The target is a Tse2 ADP-ribosyltransferase toxin domain-containing protein from Gammaproteobacteria.

Target sequence: MSQIIEELYFEKLPVDLFRHGTTTSPQMHKPRTMPPRELGEVHDLKIYKKGGIDWVDHESGGISLFNKPNLRFGNRWWKLPKGAQIPSGMRVSRDKGMNPVTGQIHYTIRPLHDMPLSSFIQKLKDFSAVAMPDFPLAQRKV

Starting minibinder: QSATAEEIEQLIKATDDYFENDGDVNSPEFYNELESLQDGIENAEEELRTNSPGASTPEGRRRIRRLLRQLRRSLRRLRRRLRRHQ

Predicted structure:
């Protein structure tokens, strides 16, 4: 399925963006780089070897975010707030249009240029620090 | 029941609802649903892996694994439907 980039953002998130994760993590730092083995299997971005190390193909994709949660798929959604600084070496795109069933609009966190995979993963870890739970972590607070 | 088991049950229901409503497998929406299901499975597996040793019982863990197998079967069924329509 071909991807059409509708808008690009280089400095700050344009809206609140959401990612489904675990109780402790938005799970942004684990890009799926294995080629799809069957139609419909998710692949986040491609990698290639350069000097014996994995490098990301910056035109091949990234990590999905949405403009709102979809609670049909669980309640552990993490919010990256509007205005959060996009780390240097990264960009965010709005792409794939709106899902008319859910009303979700798709965004992608992408590398700005090719780089070692480990560098992109570290940038994703750093960026994930802005994410906050959009769900109750505990019913009892201090 | 842990929040992980509850979430897996929601994912199974979402998959079953999509299958019963004969969703359009040629639409971009279908691929987003597959992505959400795969994300949900992987997040549930990670949540199970990182559970506190004192937080769950062997029976609870077995139930979660059984639910995950059911969800993966449902996902394979949707992918097979996609292949038939290609």
């Amino acid at each position: 399925m071909s991807q059409i980039i509708e808008e690009l953002y280089f400095e700050k998130l344009p809206v609140d963006l959401f990612r489904h994760g675990t109780t402790t993590s938005p799970q942004m730092h684990k890009p799926r780089t294995m080629p799809p083995r069957e139609l419909g299997e998710v692949h986040d971005l491609k990698i290639y070897k350069k000097g014996g190390i994995d490098w990301v193909d910056h035109e091949s994709g990234g990590i999905s975010l949405f403009n709102k949660p979809n609670l049909r798929f669980g309640n552990r959604w993490w919010k990256l707030p509007k205005g959060a600084q996009i780390p240097s070496g990264m960009r965010v795109s709005r792409d794939k249009g709106m899902n008319p069933v859910t009303g979700q609009i798709h965004y992608t966190i992408r590398p700005l240029h090719d780089m070692p995979l480990s560098s992109f993963i570290q940038k994703l870890k750093d960026f994930s620090a802005v994410a906050m739970p959009d769900f109750p972590l505990a019913q009892r607070k201090v | 029941q842990s929040a992980t088991a509850e979430e897996i049950e929601q994912l199974i229901k979402a998959t079953d609802d999509y299958f019963e409503n004969d969703g359009d497998v040629n639409s971009p929406e279908f691929y987003n649903e597959l992505e959400s299901l795969q994300d949900g499975i992987e997040n549930a597996e990670e949540e199970l892996r990182t559970n506190s040793p004192g937080a769950s019982t062997p029976e609870g863990r077995r139930r979660i694994r059984r639910l995950l197998r059911q969800l993966r079967r449902s996902l394979r069924r949707l992918r097979r439907r996609l292949r038939r329509h290609q």

Every structure and change in binding described here comes from a computational model judging predicted interfaces, and none is measured.

What happens with aspartate in place of both Glu7 and Glu47 in the binder? Glu7, in helix 1, hydrogen-bonds to the target's His20 and forms a salt bridge with Arg76, while Glu47, in helix 2, hydrogen-bonds to Thr23. By the model, binding is about as likely as before, so the starting design remains the running best. Both aspartates keep those hydrogen bonds and pair with the target's Arg76, which may offset their shorter reach.

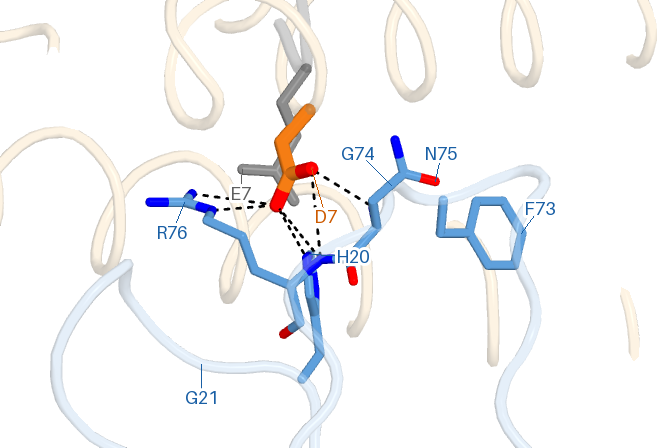
Aspartate in place of Glu7 near the target's His20 and Arg76, with the old side chain gray, the new one orange and target residues blue. Dashes in these pictures mark polar contacts in a single prediction; the discussion ignores those that don't recur across predictions.

How does the binder fare with leucine in place of Pro28? This helix 2 proline has no lasting contact with the target. The predicted chance of binding hardly moves, and the substitution is dropped. Leucine reaches the target's Lys96, but the binder's Glu7 loses its hydrogen bond to His20, perhaps an even trade.

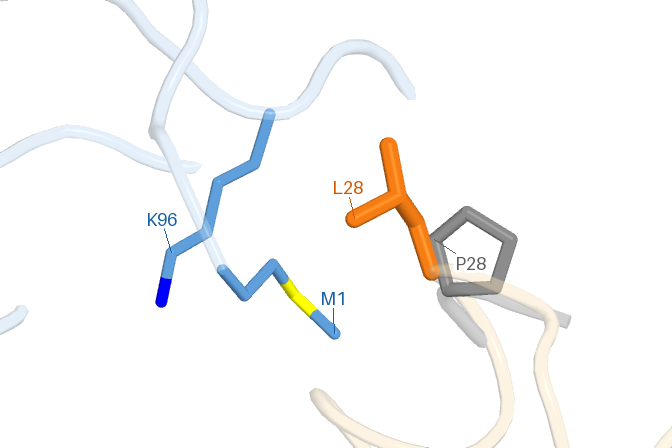
Leucine in place of Pro28, with the target's Met1 and Lys96.

What about asparagine in place of Pro28, valine in place of Glu35 and lysine in place of Glu47? Pro28 has no regular partner, Glu35 hydrogen-bonds to the target's Ser64, and Glu47 lies against Thr22, Thr23 and Arg76. The model finds this variant far less likely to bind and cannot place it reliably. Valine's side chain cannot hydrogen-bond, and lysine would bring positive charge toward the target's Arg76, though neither effect is isolated.

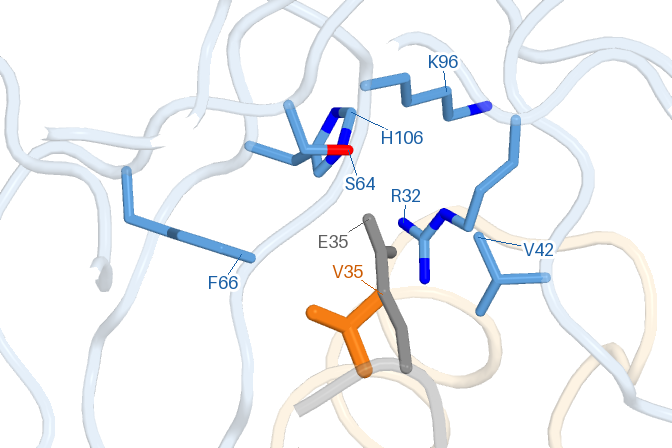
Valine in place of Glu35, with the target's Arg32, Val42 and Ser64.

What follows from valine in place of Leu34, aspartate in place of Glu35 and histidine in place of Leu82? The binder's Leu34 rests on the target's Gly40, Glu35 on Val42 beside Ser64, and Leu82, in helix 3, on Leu39. Binding becomes less likely, by the model. Valine keeps its contact and aspartate gains a salt bridge to the target's Arg32, but histidine lets go of Leu39. A looser hold on this target loop may be the cost.

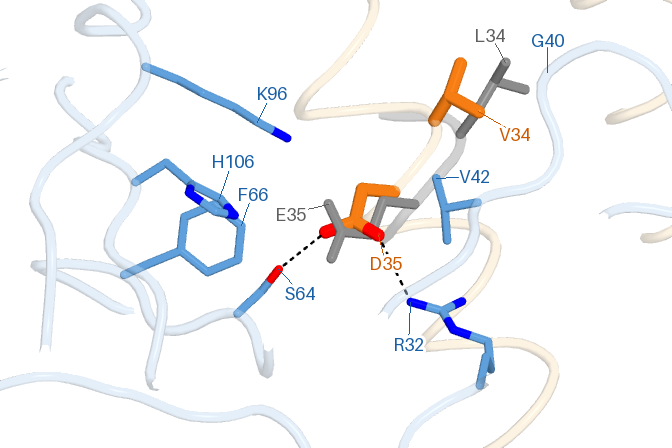
Aspartate in place of Glu35 and valine in place of Leu34, with the target's Arg32, Gly40 and Val42.

And aspartate in place of Glu35 alone? The binder's glutamate touches the target's Val42 and Ser64 and sits near the like-charged Asp44. This step leaves the design less likely to bind, by the model. Aspartate keeps those neighbors and pairs with Arg32, yet the binder's Gln38 and Arg79 lose packing against the target's Val42 and Glu38. The shorter side chain may shift the helices, and it could account for the previous step's loss too.

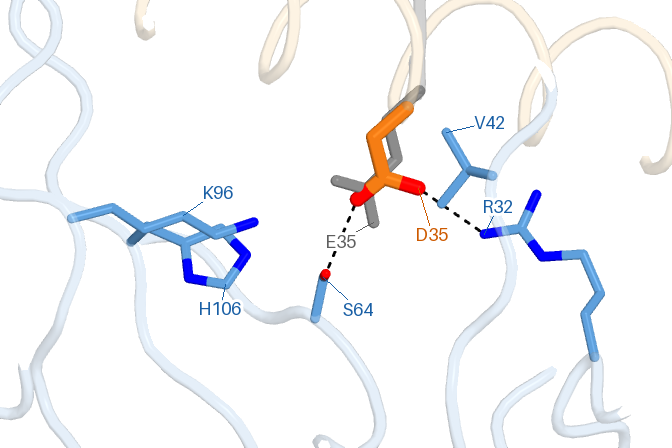
Aspartate in place of Glu35, with the target's Arg32, Val42 and Ser64.

What comes of asparagine in place of Gln10, arginine in place of Leu11 and isoleucine in place of Glu33? The binder's Gln10 only grazes the target near Arg72, Leu11 rests on Phe73, and Glu33 touches Phe73 while pairing with Arg72. The model rates the variant more likely to bind, and it becomes the running best with all three substitutions. Asn10 now lies against the target's Phe73, Arg11 hydrogen-bonds to His20, and Ile33 just brushes Phe73. The binder's Ala3 and Thr4 also reach Arg76, so helix 1 may be better seated, though no single substitution can be credited.

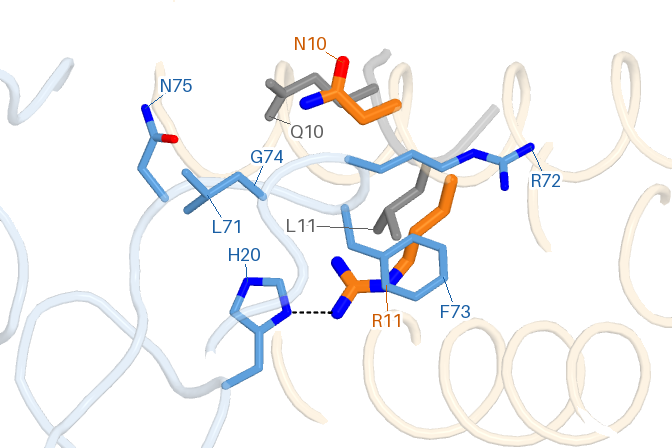
Asparagine in place of Gln10 and arginine in place of Leu11, with the target's His20, Arg72 and Phe73.

How does the running best respond to phenylalanine in place of Glu7, proline in place of Arg79 and valine in place of Leu82? Glu7 bonds to the target's His20, Asn75 and Arg76, Arg79 pairs with Glu38, and Leu82 touches Leu39. Predicted binding is far less likely, with no dependable arrangement on the target. Phenylalanine cannot supply the glutamate's polar bonds, and proline probably disturbs helix 3.

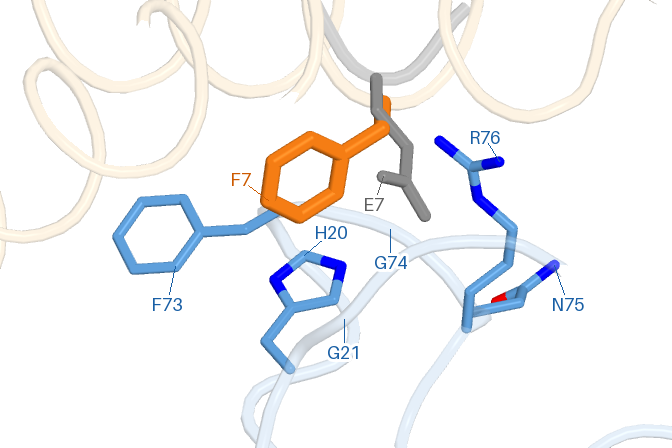
Phenylalanine in place of Glu7, laid onto the earlier pose beside the target's His20, Asn75 and Arg76.

What do leucine in place of Gln1 and threonine in place of Asn43 do? Gln1, at the binder's tip, skims the target's Lys141, and Asn43, in helix 2, sits against Thr22. By the model, the pair is much less likely to bind, and its position is uncertain. Asn43 is the more plausible source, since threonine branches close to the backbone and may fit this polar spot poorly.

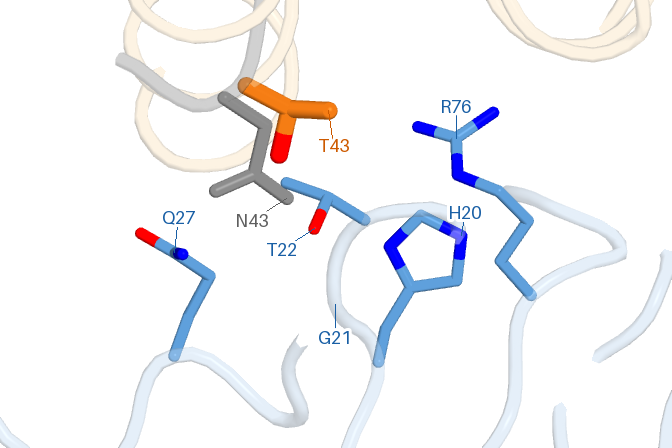
Threonine in place of Asn43, with the target's His20, Thr22 and Gln27.

What if the binder has tyrosine in place of Glu35 and glutamine in place of Arg79? In the running best, Glu35 pairs with the target's Arg32 and bonds to Ser64, while Arg79 pairs with Glu38. The result is less likely to bind, by the model. Tyrosine makes only glancing contacts, and glutamine settles against the target's Gly40. Losing charge pairing at both positions is a reasonable explanation.

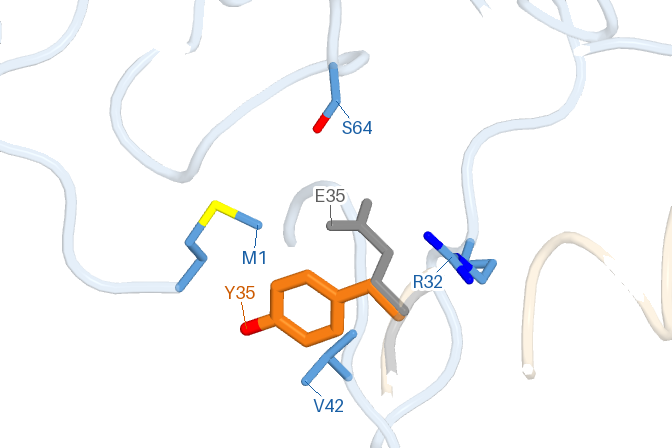
Tyrosine in place of Glu35, with the target's Met1, Arg32, Val42 and Ser64.

Where does the design stand with glutamate in place of Ser2 and leucine in place of both Arg11 and Asp17? Arg11 hydrogen-bonds to the target's His20, while Ser2 and Asp17 only brush Lys141 and Arg72, respectively. The model sees about the same likelihood of binding, and the running best stays. The binder's Glu2 and Leu17 find no stable partner, while Leu11 returns to the target's Phe73. That hydrophobic contact may stand in for the hydrogen bond.

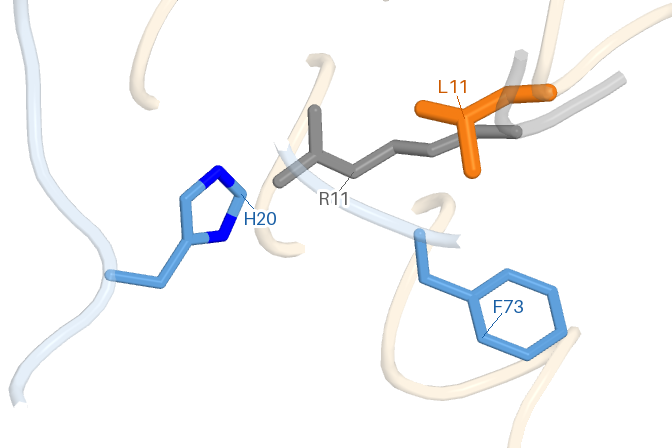
Leucine in place of Arg11, with the target's His20 and Phe73.

What does aspartate in place of Glu7 do on its own? Here the binder's glutamate bonds to the target's His20, the backbone of Asn75 and Arg76, and the charged end of Arg76. The design becomes far less likely to bind, by the model. Aspartate holds only Asn75. It was tolerated in the starting design alongside aspartate at position 47, so whether the shorter acid can reach its partners seems to depend on the surrounding residues.

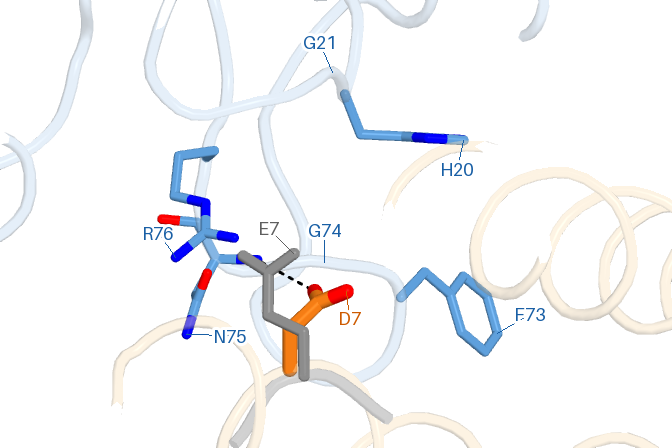
Aspartate in place of Glu7, with the target's His20, Asn75 and Arg76.

What about serine in place of Thr4, isoleucine in place of Asn43 and proline in place of Gly54? Thr4 hydrogen-bonds to the target's Arg76, Asn43 touches Thr22, and Gly54, in a binder loop, grazes Val142. The modelled likelihood of binding falls steeply, and no convincing complex emerges. Isoleucine puts a branched, nonpolar group in a polar spot, but proline could also distort the loop.

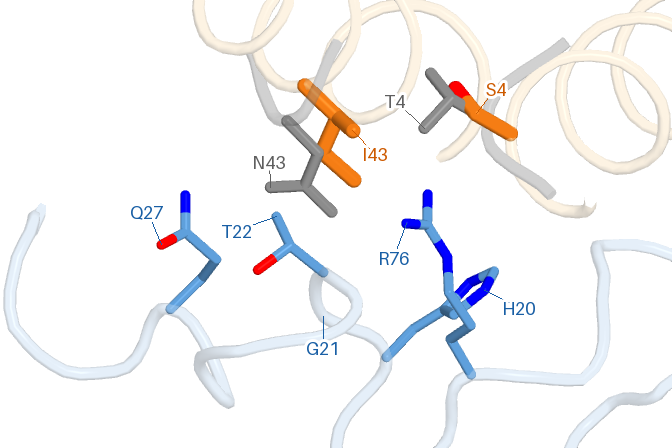
Isoleucine in place of Asn43 and serine in place of Thr4, with the target's His20, Thr22 and Arg76.

What changes with alanine in place of Asp17 and phenylalanine in place of Arg79? The binder's Asp17 lightly touches the target's Arg72, while Arg79 lies against Glu38 and Glu41. The model judges binding far less likely and settles on no reliable placement. An earlier variant tolerated losing Asp17, so suspicion falls on the uncharged ring facing an acidic target loop.

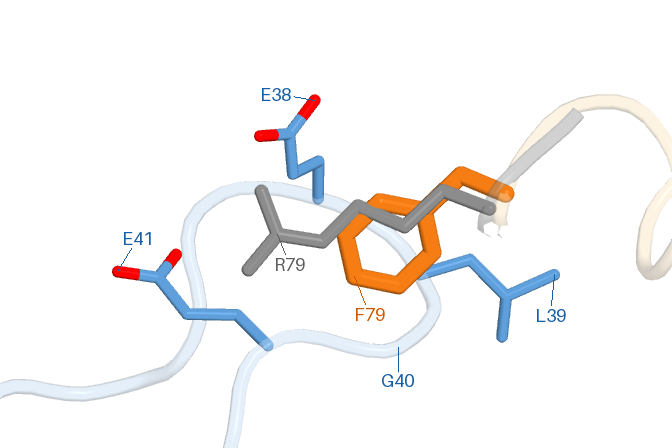
Phenylalanine in place of Arg79, laid onto the earlier pose beside the target's Glu38 and Glu41.

How do threonine in place of Glu7, arginine in place of Glu46 and leucine in place of Arg79 play out? These binder residues form salt bridges with the target's Arg76, Lys30 and Glu38, respectively. Together the substitutions make binding much less likely, by the model, and leave the docking unclear. Each removes a complementary charge, and the new arginine may also repel the target's Lys30.

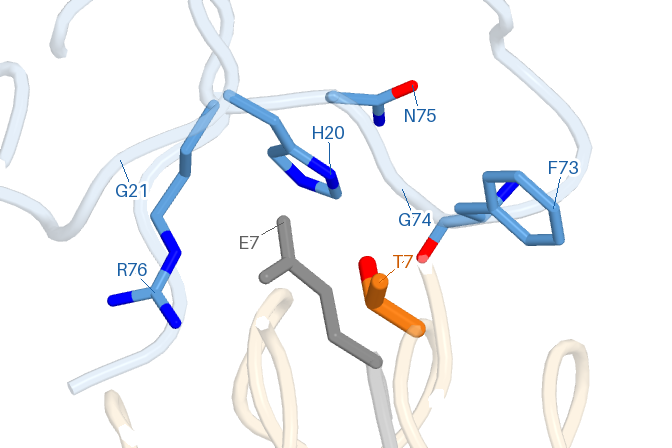
Threonine in place of Glu7, laid onto the earlier pose beside the target's His20, Asn75 and Arg76.

What is the effect of tyrosine in place of Leu82? This helix 3 leucine rests against the target's Leu39. By the model, the variant is more likely to bind, and it takes over as the running best. Tyrosine covers both Leu39 and Gly40, probably because its broad ring can lie along the backbone where glycine has no side chain. Elsewhere, the binder's Asp17 gains a salt bridge to the target's Arg72 as Glu29 gives one up.

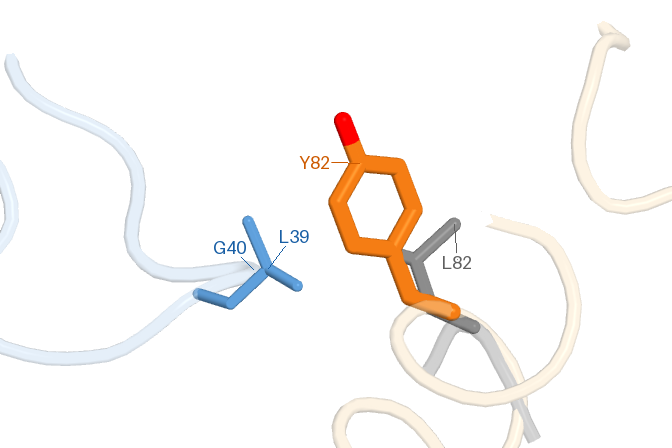
Tyrosine in place of Leu82, with the target's Leu39 and Gly40.

What happens with threonine in place of Pro28, asparagine in place of Arg79 and tryptophan in place of Gln86? The binder's Pro28 now touches the target's Asn99 and Pro100, Arg79 pairs with Glu38 and Glu41, and the terminal Gln86 meets Leu39. This combination is far less likely to bind, by the model, which cannot position it with confidence. Short, neutral asparagine cannot replace arginine's salt bridges, although the other substitutions may contribute.

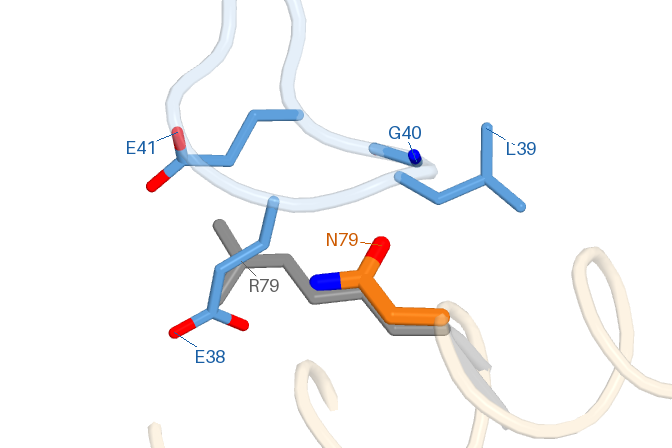
Asparagine in place of Arg79, laid onto the earlier pose beside the target's Glu38 and Glu41.

What do aspartate in place of Glu46 and phenylalanine in place of Ser56 bring? Glu46 pairs with the target's Lys30, and Ser56, in a binder loop, has no consistent contact. The model considers binding more likely, so both substitutions enter the running best. Aspartate keeps the salt bridge and hydrogen-bonds to the target's Gln27, as the binder's Asn43 now does too. Phenylalanine only skims the target's Val142, so the added polar bonds are the likelier cause, though the substitutions are not tested apart.

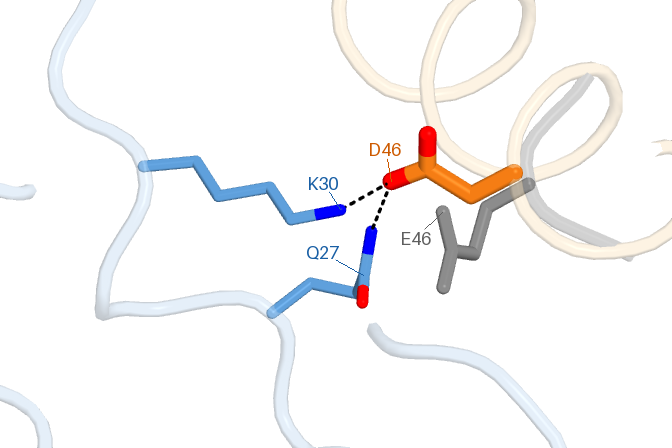
Aspartate in place of Glu46, with the target's Gln27 and Lys30.

How about tyrosine in place of Glu7 and serine in place of Asn43? The binder's Glu7 links the target's His20, Asn75 and Arg76, while Asn43 bonds to Gln27 and the backbone of His20. Binding is predicted to be far less likely, and the model offers no trustworthy structure. Tyrosine is bulky and uncharged and serine is short, so both holds around the target's His20 probably weaken.

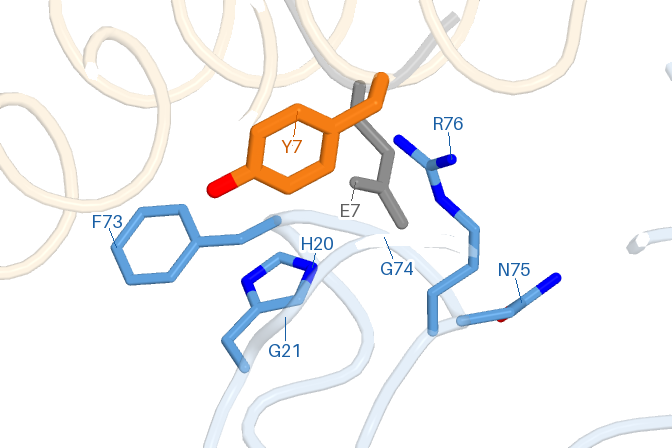
Tyrosine in place of Glu7, laid onto the earlier pose beside the target's His20, Asn75 and Arg76.

What results from threonine in place of Arg11 and glutamine in place of Arg49? The binder's Arg11 hydrogen-bonds to the target's His20, and Arg49 sits near the like-charged Lys30. By the model, this step makes binding far less likely. Threonine touches the target's Phe73, glutamine loses contact, and the binder's Glu35 gives up its salt bridge to Arg32. The contacts do not readily explain so large a drop, since a variant with leucine at position 11 also lacked the His20 bond and held level.

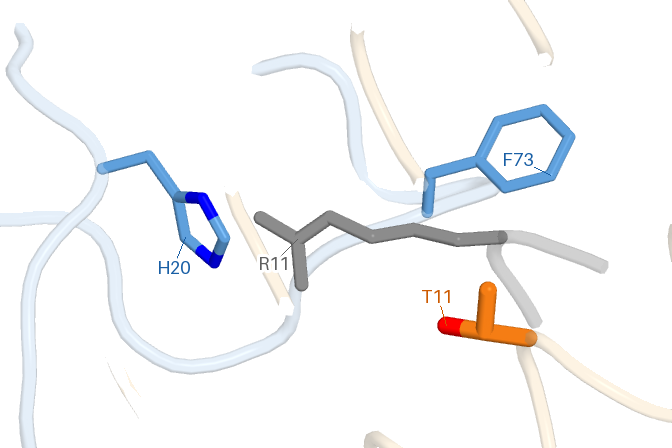
Threonine in place of Arg11, with the target's His20 and Phe73.

The best design overall carries Asn10, Arg11, Ile33, Asp46, Phe56 and Tyr82. By the model, it is far more likely to bind than the start, and its interface is predicted with confidence.

Final sequence: QSATAEEIENRIKATDDYFENDGDVNSPEFYNILESLQDGIENAEDELRTNSPGAFTPEGRRRIRRLLRQLRRSLRRLRRRYRRHQ

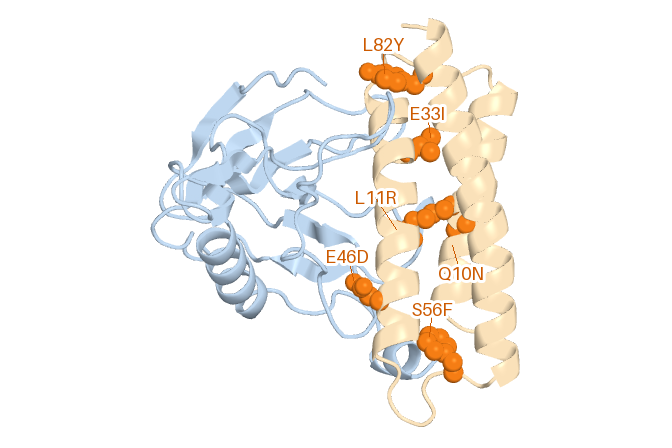
The whole final complex, with the target pale blue, the binder pale orange and side chains that differ from the start as orange spheres.

What does this target want from a binder? The predictions favor acids facing its basic residues: glutamate at binder position 7 for Arg76 and His20, glutamate at 35 for Arg32 and Ser64, and aspartate at 46 for Lys30 and Gln27. The binder's Asp39, Glu42 and Glu47 add further salt bridges, and its Asn43 offers an amide to the target's His20 and Gln27. Around the target's Phe73 and His20, the favored combination is the binder's Asn10, Arg11 and Ile33. The target's loop from Glu38 to Glu41 suits arginines at binder positions 79 and 83 and a tyrosine ring at 82.

The predictions argue against shortening Glu35 or, in most settings tried, Glu7, and against bringing positive charge to position 46 or 47. Every variant that replaces Asn43 or Arg79, or removes the charge at position 7, also fares worse, though always with other substitutions present. An extra contact is not enough in itself, since what the model seems to reward is a side chain that adds one while its neighbors keep their hold.